# Redesigning an antibody against a single-stranded DNA-binding protein

The target is a single-stranded DNA-binding protein from Burkholderiales.

Target sequence: MIDGLVAGRLYGEAERRTDRAGKAYSLAKVRASTAEGEVLFVNVIAFDDDLCASLHRLRDGDSVALSGSLNPRVWTDKQGNARPALDMVAHRLISMPISDAEQ

Starting antibody Fv, numbered sequentially along each chain: VH: QVQLVQSGAEVKKPGASVKVSCKASGYNISNHNIHWVRQAPGQGLEWIGEFLSLYSIINYNEKFKSKATMTVDTSTNTAYMELSSLRSEDTAVYYCASINPEVPKERLEYWGQGTLVTVSS VL: DIQMTQSPSSLSASVGDRVTITCSASSSVSKFYWYQQKPGKAPKLLIYDASTLQSGVPSRFSGSGSGTDYTFTISSLQPEDIATYYCQQDHSSSWTFGQGTKVEIK

This is the structural model for those sequences.
Amino acid sequence: MIDGLVAGRLYGEAERRTDRAGKAYSLAKVRASTAEGEVLFVNVIAFDDDLCASLHRLRDGDSVALSGSLNPRVWTDKQGNARPALDMVAHRLISMPISDAEQ
Amino acid sequence: QVQLVQSGAEVKKPGASVKVSCKASGYNISNHNIHWVRQAPGQGLEWIGEFLSLYSIINYNEKFKSKATMTVDTSTNTAYMELSSLRSEDTAVYYCASINPEVPKERLEYWGQGTLVTVSS
Amino acid sequence: DIQMTQSPSSLSASVGDRVTITCSASSSVSKFYWYQQKPGKAPKLLIYDASTLQSGVPSRFSGSGSGTDYTFTISSLQPEDIATYYCQQDHSSSWTFGQGTKVEIK
């Protein structure tokens, strides 16, 4: 298991989903840069109710730091080039804007 | 070349089941989210649900949660949708479509050609 | 569920006319799309993110709007634009299409 932290900006809004068994989860994208300045859109899934609630209080462009399990992948773009991808099962929100929705 | 090719037309009796296939070529289906949409004759489009291939999670229209079962077979690069307890109002063209979650602005860019399922007595 | 009301249900216009189709959502939505469907064919994505043209789509097609009210325009109708057009929203995994607008040439 590879655990780590991704820091970046929320891209769009977190989306709430419900699986076939009725279990809620959230999907989000985090725009993050590598040390060399390449941009990745990290696909984040969250299952913890408190974490999901925190994600849904964020807006597009908000700074975010998430910790969780990381899964590196390779995908092929329309030009046939191999591209890196990084997916996360998020466990904790490390930093975020303060939200009134916490109430 | 990215393509989704669906199985051929089916004729079924009420109460039967049908399994529609959607074979991807030009990309690995396990890297995409697969959507299913139906269109009854002369009617509009109706979303059935999505299969999040990375997590094997189904998110579906509440209307179809007891009717549709979605699966993906990565060894054949094929998505499936099974419809159970067919009724005449399930007569429709069924489309698969896919979303690449690696693009920032996700959209249904690739569509299968559709599969006509006819339910008649 | 978010209801999508698309208007008009059908229209007939001449080649070169400006065509406008509207969609209203029953509540605010965040992702919005427009599709073209020709008889016997799968839907074709024209516009995503409310106003962004899909690659390869002619510039005579455009979209605008936010919140609950969205507009799709064909600036100069062409014979090959005969089709049914659908709006679609994606808010919290509740995907809904409008009823469709059938566009015909006079």
């Amino acid at each position: 298991m590879i655990d780590g932290l991704v820091a970046g900006r929320l891209y769009g809004e977190a989306e709430r989903r419900t699986d076939r068994a009725g279990k809620a989860y959230s999907l989000a994208k985090v725009r993050a840069s590598t040390a060399e300045g390449e941009v990745l859109f990290v696909n984040v899934i969250a299952f913890d109710d408190d974490l999901c609630a925190s994600l849904h209080r964020l807006r597009d462009g908000d700074s975010v730091a998430l910790s969780g399990s990381l899964n590196p992948r390779v995908w092929t773009d329309k030009q046939g080039n191999a591209r890196p991808a990084l997916d996360m099962v998020a466990h904790r929100l490390i930093s975020m804007p303060i939200s009134d929705a916490e109430q | 070349q990215v393509q989704l090719v669906q199985s051929g037309a089916e004729v079924k009796k009420p109460g039967a089941s049908v399994k529609v296939s959607c074979k991807a070529s030009g990309y690995n289906i396990s890297n995409h989210n697969i959507h299913w949409v139906r269109q009854a004759p002369g009617q509009g489009l109706e979303w059935i649900g999505e299969f999040l291939s990375l997590y094997s999670i189904i998110n579906y229209n509440e209307k179809f949660k007891s009717k549709a079962t979605m699966t993906v077979d990565t060894s054949t690069n094929t998505a499936y949708m099974e419809l159970s307890s067919l009724r005449s109002e399930d007569t429709a063209v069924y489309y698969c479509a896919s979303i690449n979650p690696e693009v920032p602005k996700e959209r249904l860019e690739y569509w299968g050609q559709g599969t006509l399922v006819t339910v008649s007595s | 569920d978010i209801q999508m009301t698309q208007s008009p249900s059908s229209l007939s216009a001449s080649v070169g006319d400006r065509v406008t189709i509207t969609c209203s959502a029953s509540s605010s939505v965040s992702k919005f799309y427009w599709y073209q469907q020709k008889p016997g064919k799968a839907p074709k994505l024209l516009i995503y993110d409310a106003s962004t043209l899909q690659s390869g789509v002619p510039s005579r097609f455009s979209g605008s709007g936010s919140g609950t009210d969205y507009t799709f325009t064909i600036s100069s109708l062409q014979p090959e634009d005969i089709a049914t057009y659908y709006c679609q929203q994606d808010h919290s995994s509740s995907w809904t299409f409008g009823q469709g607008t059938k566009v015909e040439i006079k």

All structures and binding effects here are computed, not measured.

## Step 1: Heavy-chain P101->R

Incorporating P101->R in CDR-H3 is predicted to boost affinity. Arginine keeps the backbone hydrogen bonds to target K29 and N43, packs against N43 and adds a salt bridge to target D87. That pairing probably outweighs having target R73's positive charge nearby. This becomes the running best.

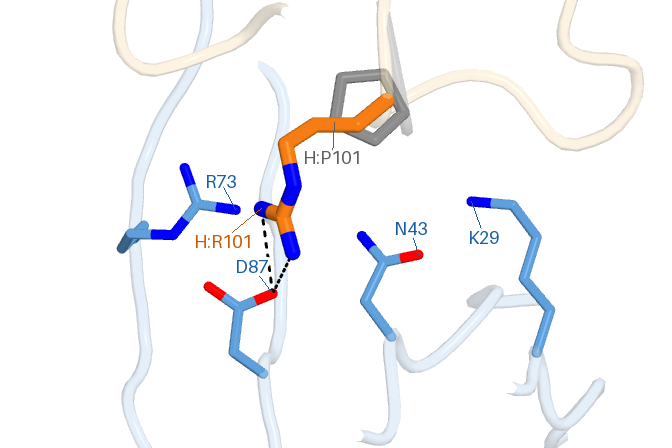
Heavy-chain P101->R, with the old side chain gray, the new one orange and target K29, N43, R73 and D87 blue. In every panel, a dashed line is a polar contact in that particular model; the discussion ignores those that don't recur across predictions.

## Step 2: Heavy-chain E50->D + P104->E

Relative to the running best, E50->D + P104->E makes the antibody a poorer predicted binder. In CDR-H2, the shorter aspartate loses the salt bridge to target R17. In CDR-H3, glutamate trades proline's packing against target Y11 and F41 for contact with W75 and a salt bridge to R83. Either loss could be responsible, and both changes are dropped.

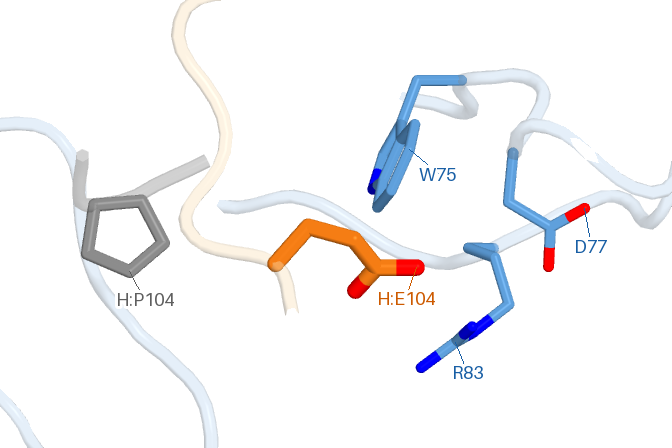
Heavy-chain P104->E near target W75, D77 and R83, with the old binder overlaid on the new pose.

## Step 3: Heavy-chain E102->D

It would seem that E102->D leaves predicted affinity about where it was. Both acids form a salt bridge from CDR-H3 to target R73 and rest against W75, so the shorter reach appears sufficient. The running best keeps glutamate.

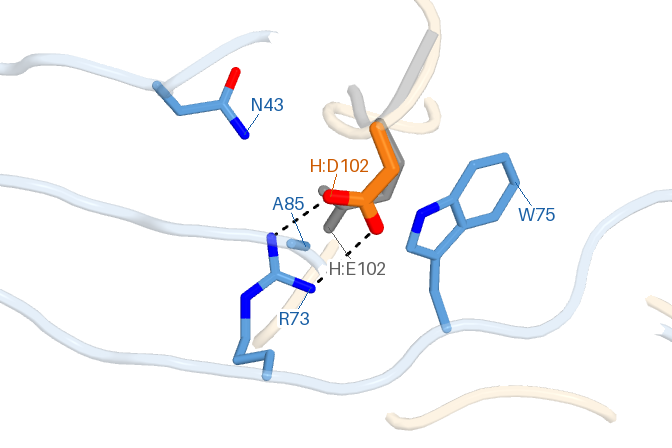
Heavy-chain E102->D with target N43, R73, W75 and A85.

## Step 4: Heavy-chain L52->F + Y55->R

From what the model says, L52->F + Y55->R likely diminishes binding. In CDR-H2, phenylalanine retains leucine's contact with target L27 but loses Y25. Arginine lies against target F47 and V89, whereas tyrosine met I45. A charge may be ill suited to that hydrophobic patch, though the two effects cannot be separated. Neither change stays.

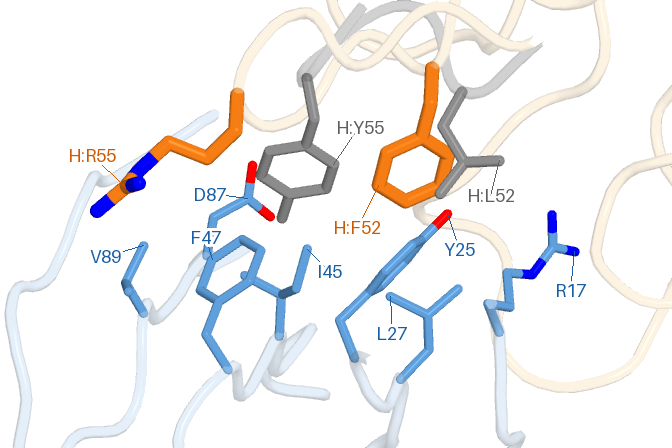
Heavy-chain L52->F + Y55->R with target Y25, L27, I45, F47 and V89.

## Step 5: Heavy-chain I58->T + K105->S

As for I58->T + K105->S, the antibody ends up binding worse in the model. Position 58, in CDR-H2, only grazes target D19 and R20 with either side chain. In CDR-H3, serine gives up the packing that lysine's long chain made against target Y11, a plausible cost. The pair is discarded.

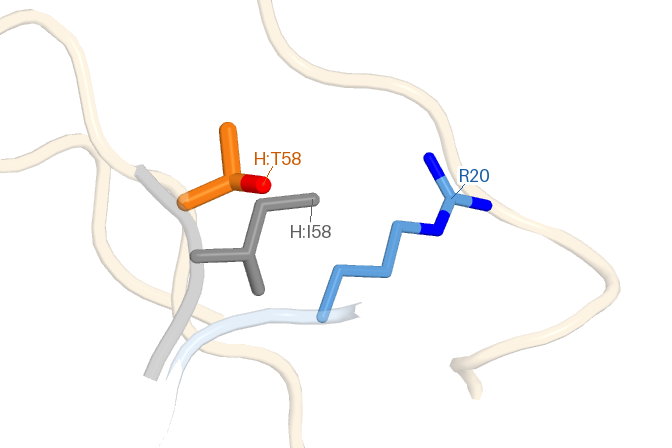
Heavy-chain I58->T beside target R20.

## Step 6: Heavy-chain E102->T

Incorporating E102->T is expected to reduce affinity. Neutral threonine loses the salt bridge to target R73 and most of the contact with W75. Since aspartate is tolerated, charge seems to matter more here than exact length. Glutamate stays.

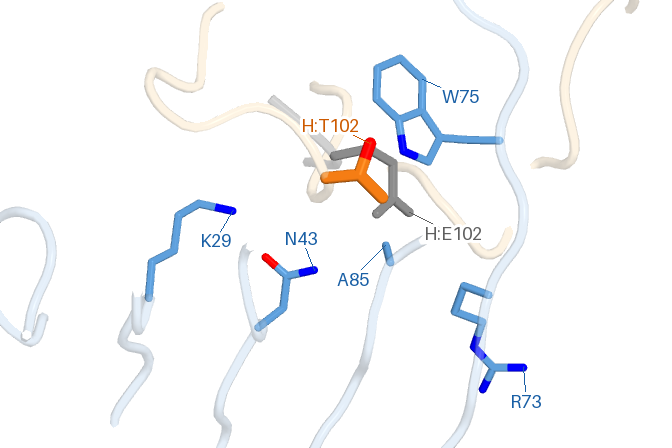
Heavy-chain E102->T with target K29, N43, R73, W75 and A85.

## Step 7: Heavy-chain I58->L

Relative to the running best, I58->L gives a roughly equivalent predicted binder. Where isoleucine made only glancing contact, leucine's backbone hydrogen-bonds to that of target R20. Meanwhile, heavy-chain I57 and N59 lose their packing against target D19 and R17, perhaps cancelling the gain. The change is not kept.

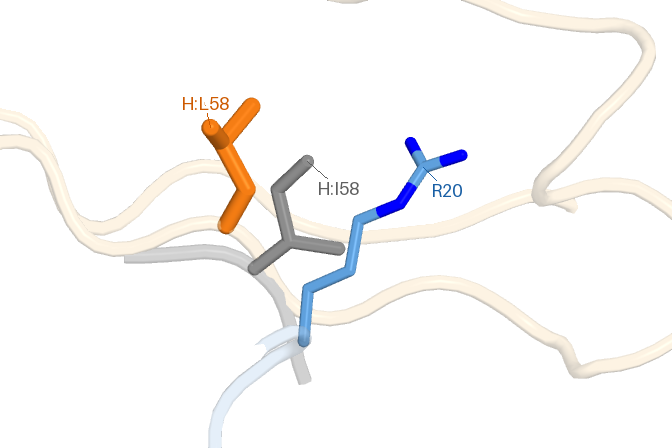
Heavy-chain I58->L beside target R20.

## Step 8: Heavy-chain N59->T + N100->S

It would seem that N59->T + N100->S leaves computed affinity lower. In CDR-H2, threonine swaps packing against target R17 for a hydrogen bond to T18's backbone. In CDR-H3, serine loses a faint contact with target W75. The greater cost may be indirect, since neighboring heavy-chain R101 loses its links to target D87 and N43. Both changes are dropped.

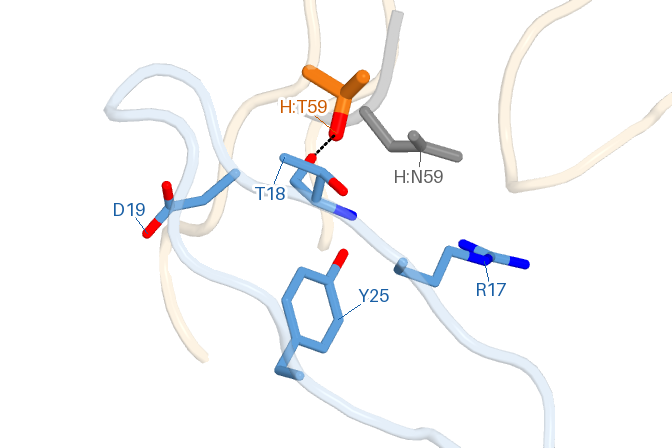
Heavy-chain N59->T with target R17, T18, D19 and Y25.

## Step 9: Heavy-chain I58->T

From what the model says, I58->T alone likely enhances binding. This previously peripheral residue now makes a backbone hydrogen bond to target Y25, while heavy-chain framework residue K65 engages target R20. Threonine may help by letting the loop settle differently. The result also points to K105->S as the liability in step 5. I58->T joins the running best.

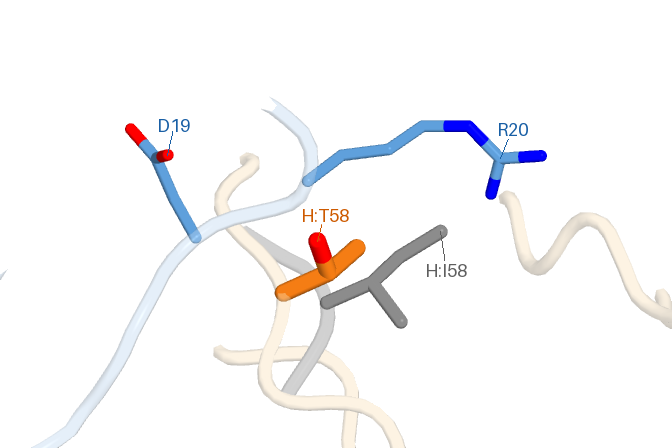
Heavy-chain I58->T with target D19 and R20.

## Step 10: Heavy-chain P104->K

As for P104->K, the antibody ends up binding far worse in the model. Proline's packing against target Y11 and F41 disappears, and lysine finds no lasting partner. The binding pose moves, and heavy-chain T58 loses its bond to target Y25. Proline's rigid ring probably both fits the aromatic patch and shapes CDR-H3. It stays.

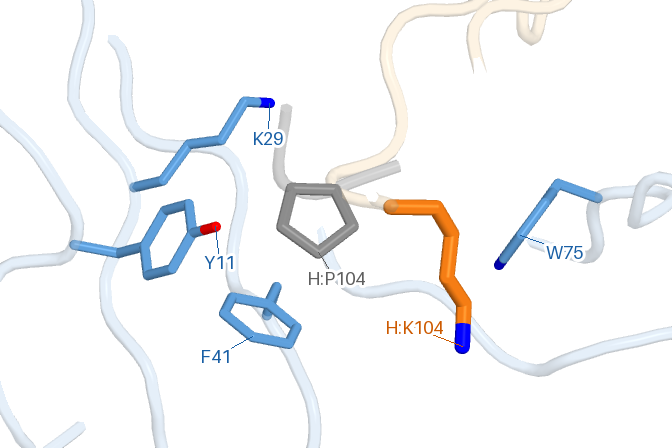
Heavy-chain P104->K with target Y11, K29, F41 and W75.

## Step 11: Heavy-chain Y55->G + P104->A

Incorporating Y55->G + P104->A is predicted to reduce affinity. Glycine gives up tyrosine's packing against target I45 and the hydrogen bond it now makes to D87. Alanine meets target W75 instead of Y11 and F41, and the antibody again changes pose. With two rings removed at once, neither loss can be singled out. The running best is unchanged.

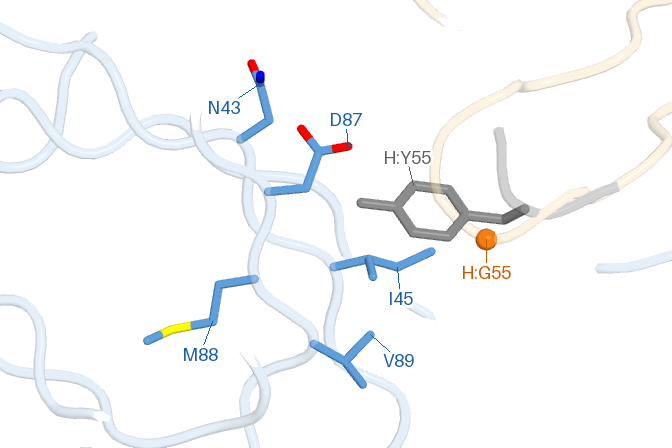
Heavy-chain Y55->G with target N43, I45, D87, M88 and V89.

## Step 12: Heavy-chain S30->T + light-chain D90->G

Relative to the running best, heavy-chain S30->T + light-chain D90->G makes the antibody a better predicted binder. In CDR-H1, threonine hydrogen-bonds to target R73, where serine had no stable contact. In CDR-L3, glycine removes a negative charge close to target E15, presumably easing repulsion. Heavy-chain N59 also gains a hydrogen bond to target T18's backbone. Either change could supply the benefit, and both are carried forward.

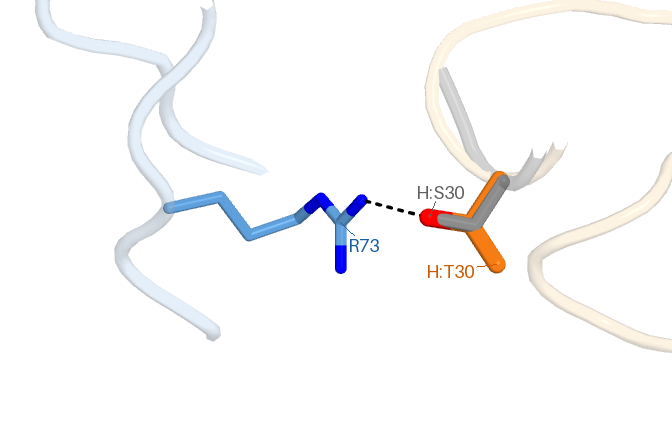
Heavy-chain S30->T beside target R73.

## Step 13: Heavy-chain L54->Y

It would seem that L54->Y leaves modelled affinity about where it was. This CDR-H2 position still packs against target R73 and D87, and tyrosine adds a hydrogen bond to N71. Such a bond may gain little if it merely replaces one to water. Leucine stays.

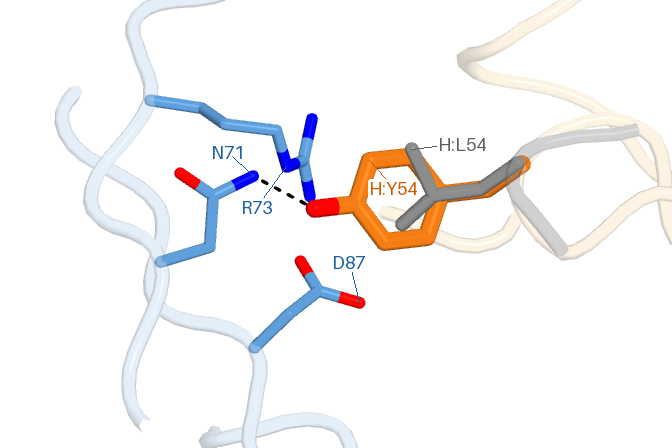
Heavy-chain L54->Y with target N71, R73 and D87.

## Step 14: Light-chain S92->K

From what the model says, S92->K likely has little effect on binding. A fleeting contact between CDR-L3 and target R17 becomes a backbone hydrogen bond, but lysine's charge gains no partner. The change is set aside.

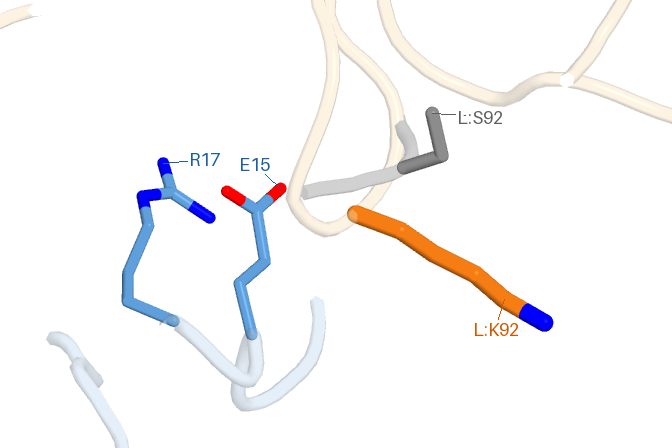
Light-chain S92->K with target E15 and R17.

## Step 15: Heavy-chain L52->W

As for L52->W, the antibody is predicted to end up binding worse. Tryptophan keeps the contact with target L27 and adds I45, but other CDR-H2 residues lose contacts with target R17, T18 and D19. Its bulk may displace the loop, and a size limit would also fit the phenylalanine result in step 4. Leucine remains.

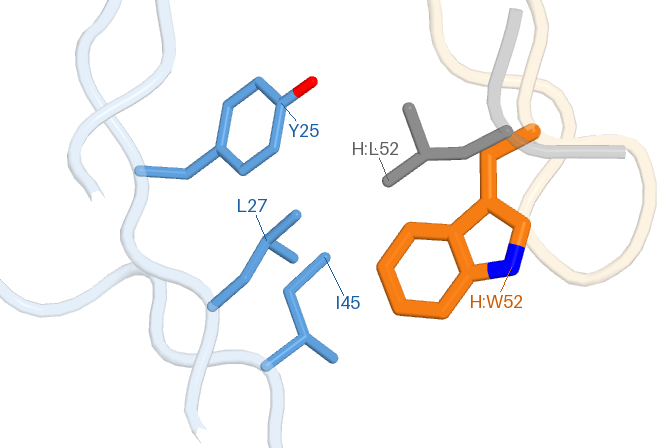
Heavy-chain L52->W with target Y25, L27 and I45.

## Step 16: Heavy-chain L54->T

Incorporating L54->T is not expected to alter affinity much. The smaller threonine only brushes target R73 and D87, so leucine's packing there apparently contributes little. The change is not adopted.

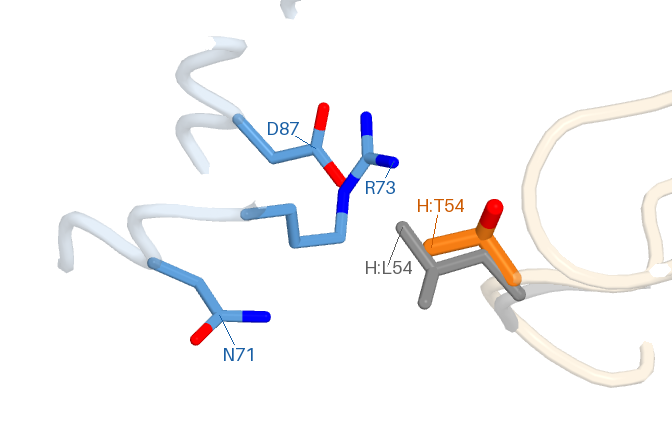
Heavy-chain L54->T with target N71, R73 and D87.

## The final design

The overall best is the design from step 12, combining heavy-chain P101->R + I58->T + S30->T with light-chain D90->G. It is predicted to bind far better than the starting antibody, and its interface is modelled with confidence.

Final sequence: VH: QVQLVQSGAEVKKPGASVKVSCKASGYNITNHNIHWVRQAPGQGLEWIGEFLSLYSITNYNEKFKSKATMTVDTSTNTAYMELSSLRSEDTAVYYCASINREVPKERLEYWGQGTLVTVSS VL: DIQMTQSPSSLSASVGDRVTITCSASSSVSKFYWYQQKPGKAPKLLIYDASTLQSGVPSRFSGSGSGTDYTFTISSLQPEDIATYYCQQGHSSSWTFGQGTKVEIK

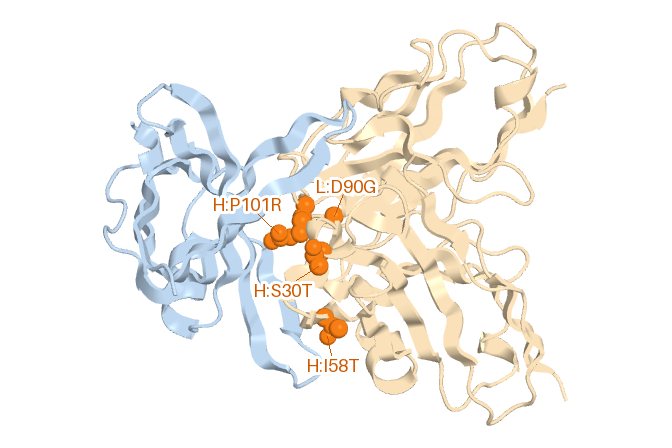
The final complex, with the target pale blue, the binder pale orange and side chains that differ from the start as orange spheres.

## What this target wants

In heavy-chain CDR-H3, the predictions favor arginine at 101 to pair with target D87, proline at 104 against target Y11 and F41, and lysine at 105 alongside target Y11. They also favor an acid at 102 beside target W75, although its salt bridge to target R73 is absent from the final model.

In heavy-chain CDR-H2, they favor a medium-sized hydrophobic residue at 52 against target L27, and threonine at 58. The best model also retains heavy-chain E50 paired with target R17, and heavy-chain Y55 against target I45 and D87, though neither was varied alone. Position 54 accepts both larger and smaller side chains.

Elsewhere, threonine at heavy-chain 30, bonding to target R73, is favored together with an uncharged glycine at light-chain 90 near target E15.

The predictions argue against bulky aromatics at heavy-chain 52, replacing heavy-chain P104, and changes that loosen heavy-chain R101's hold on the target. A new contact is worth judging by what its neighbors give up.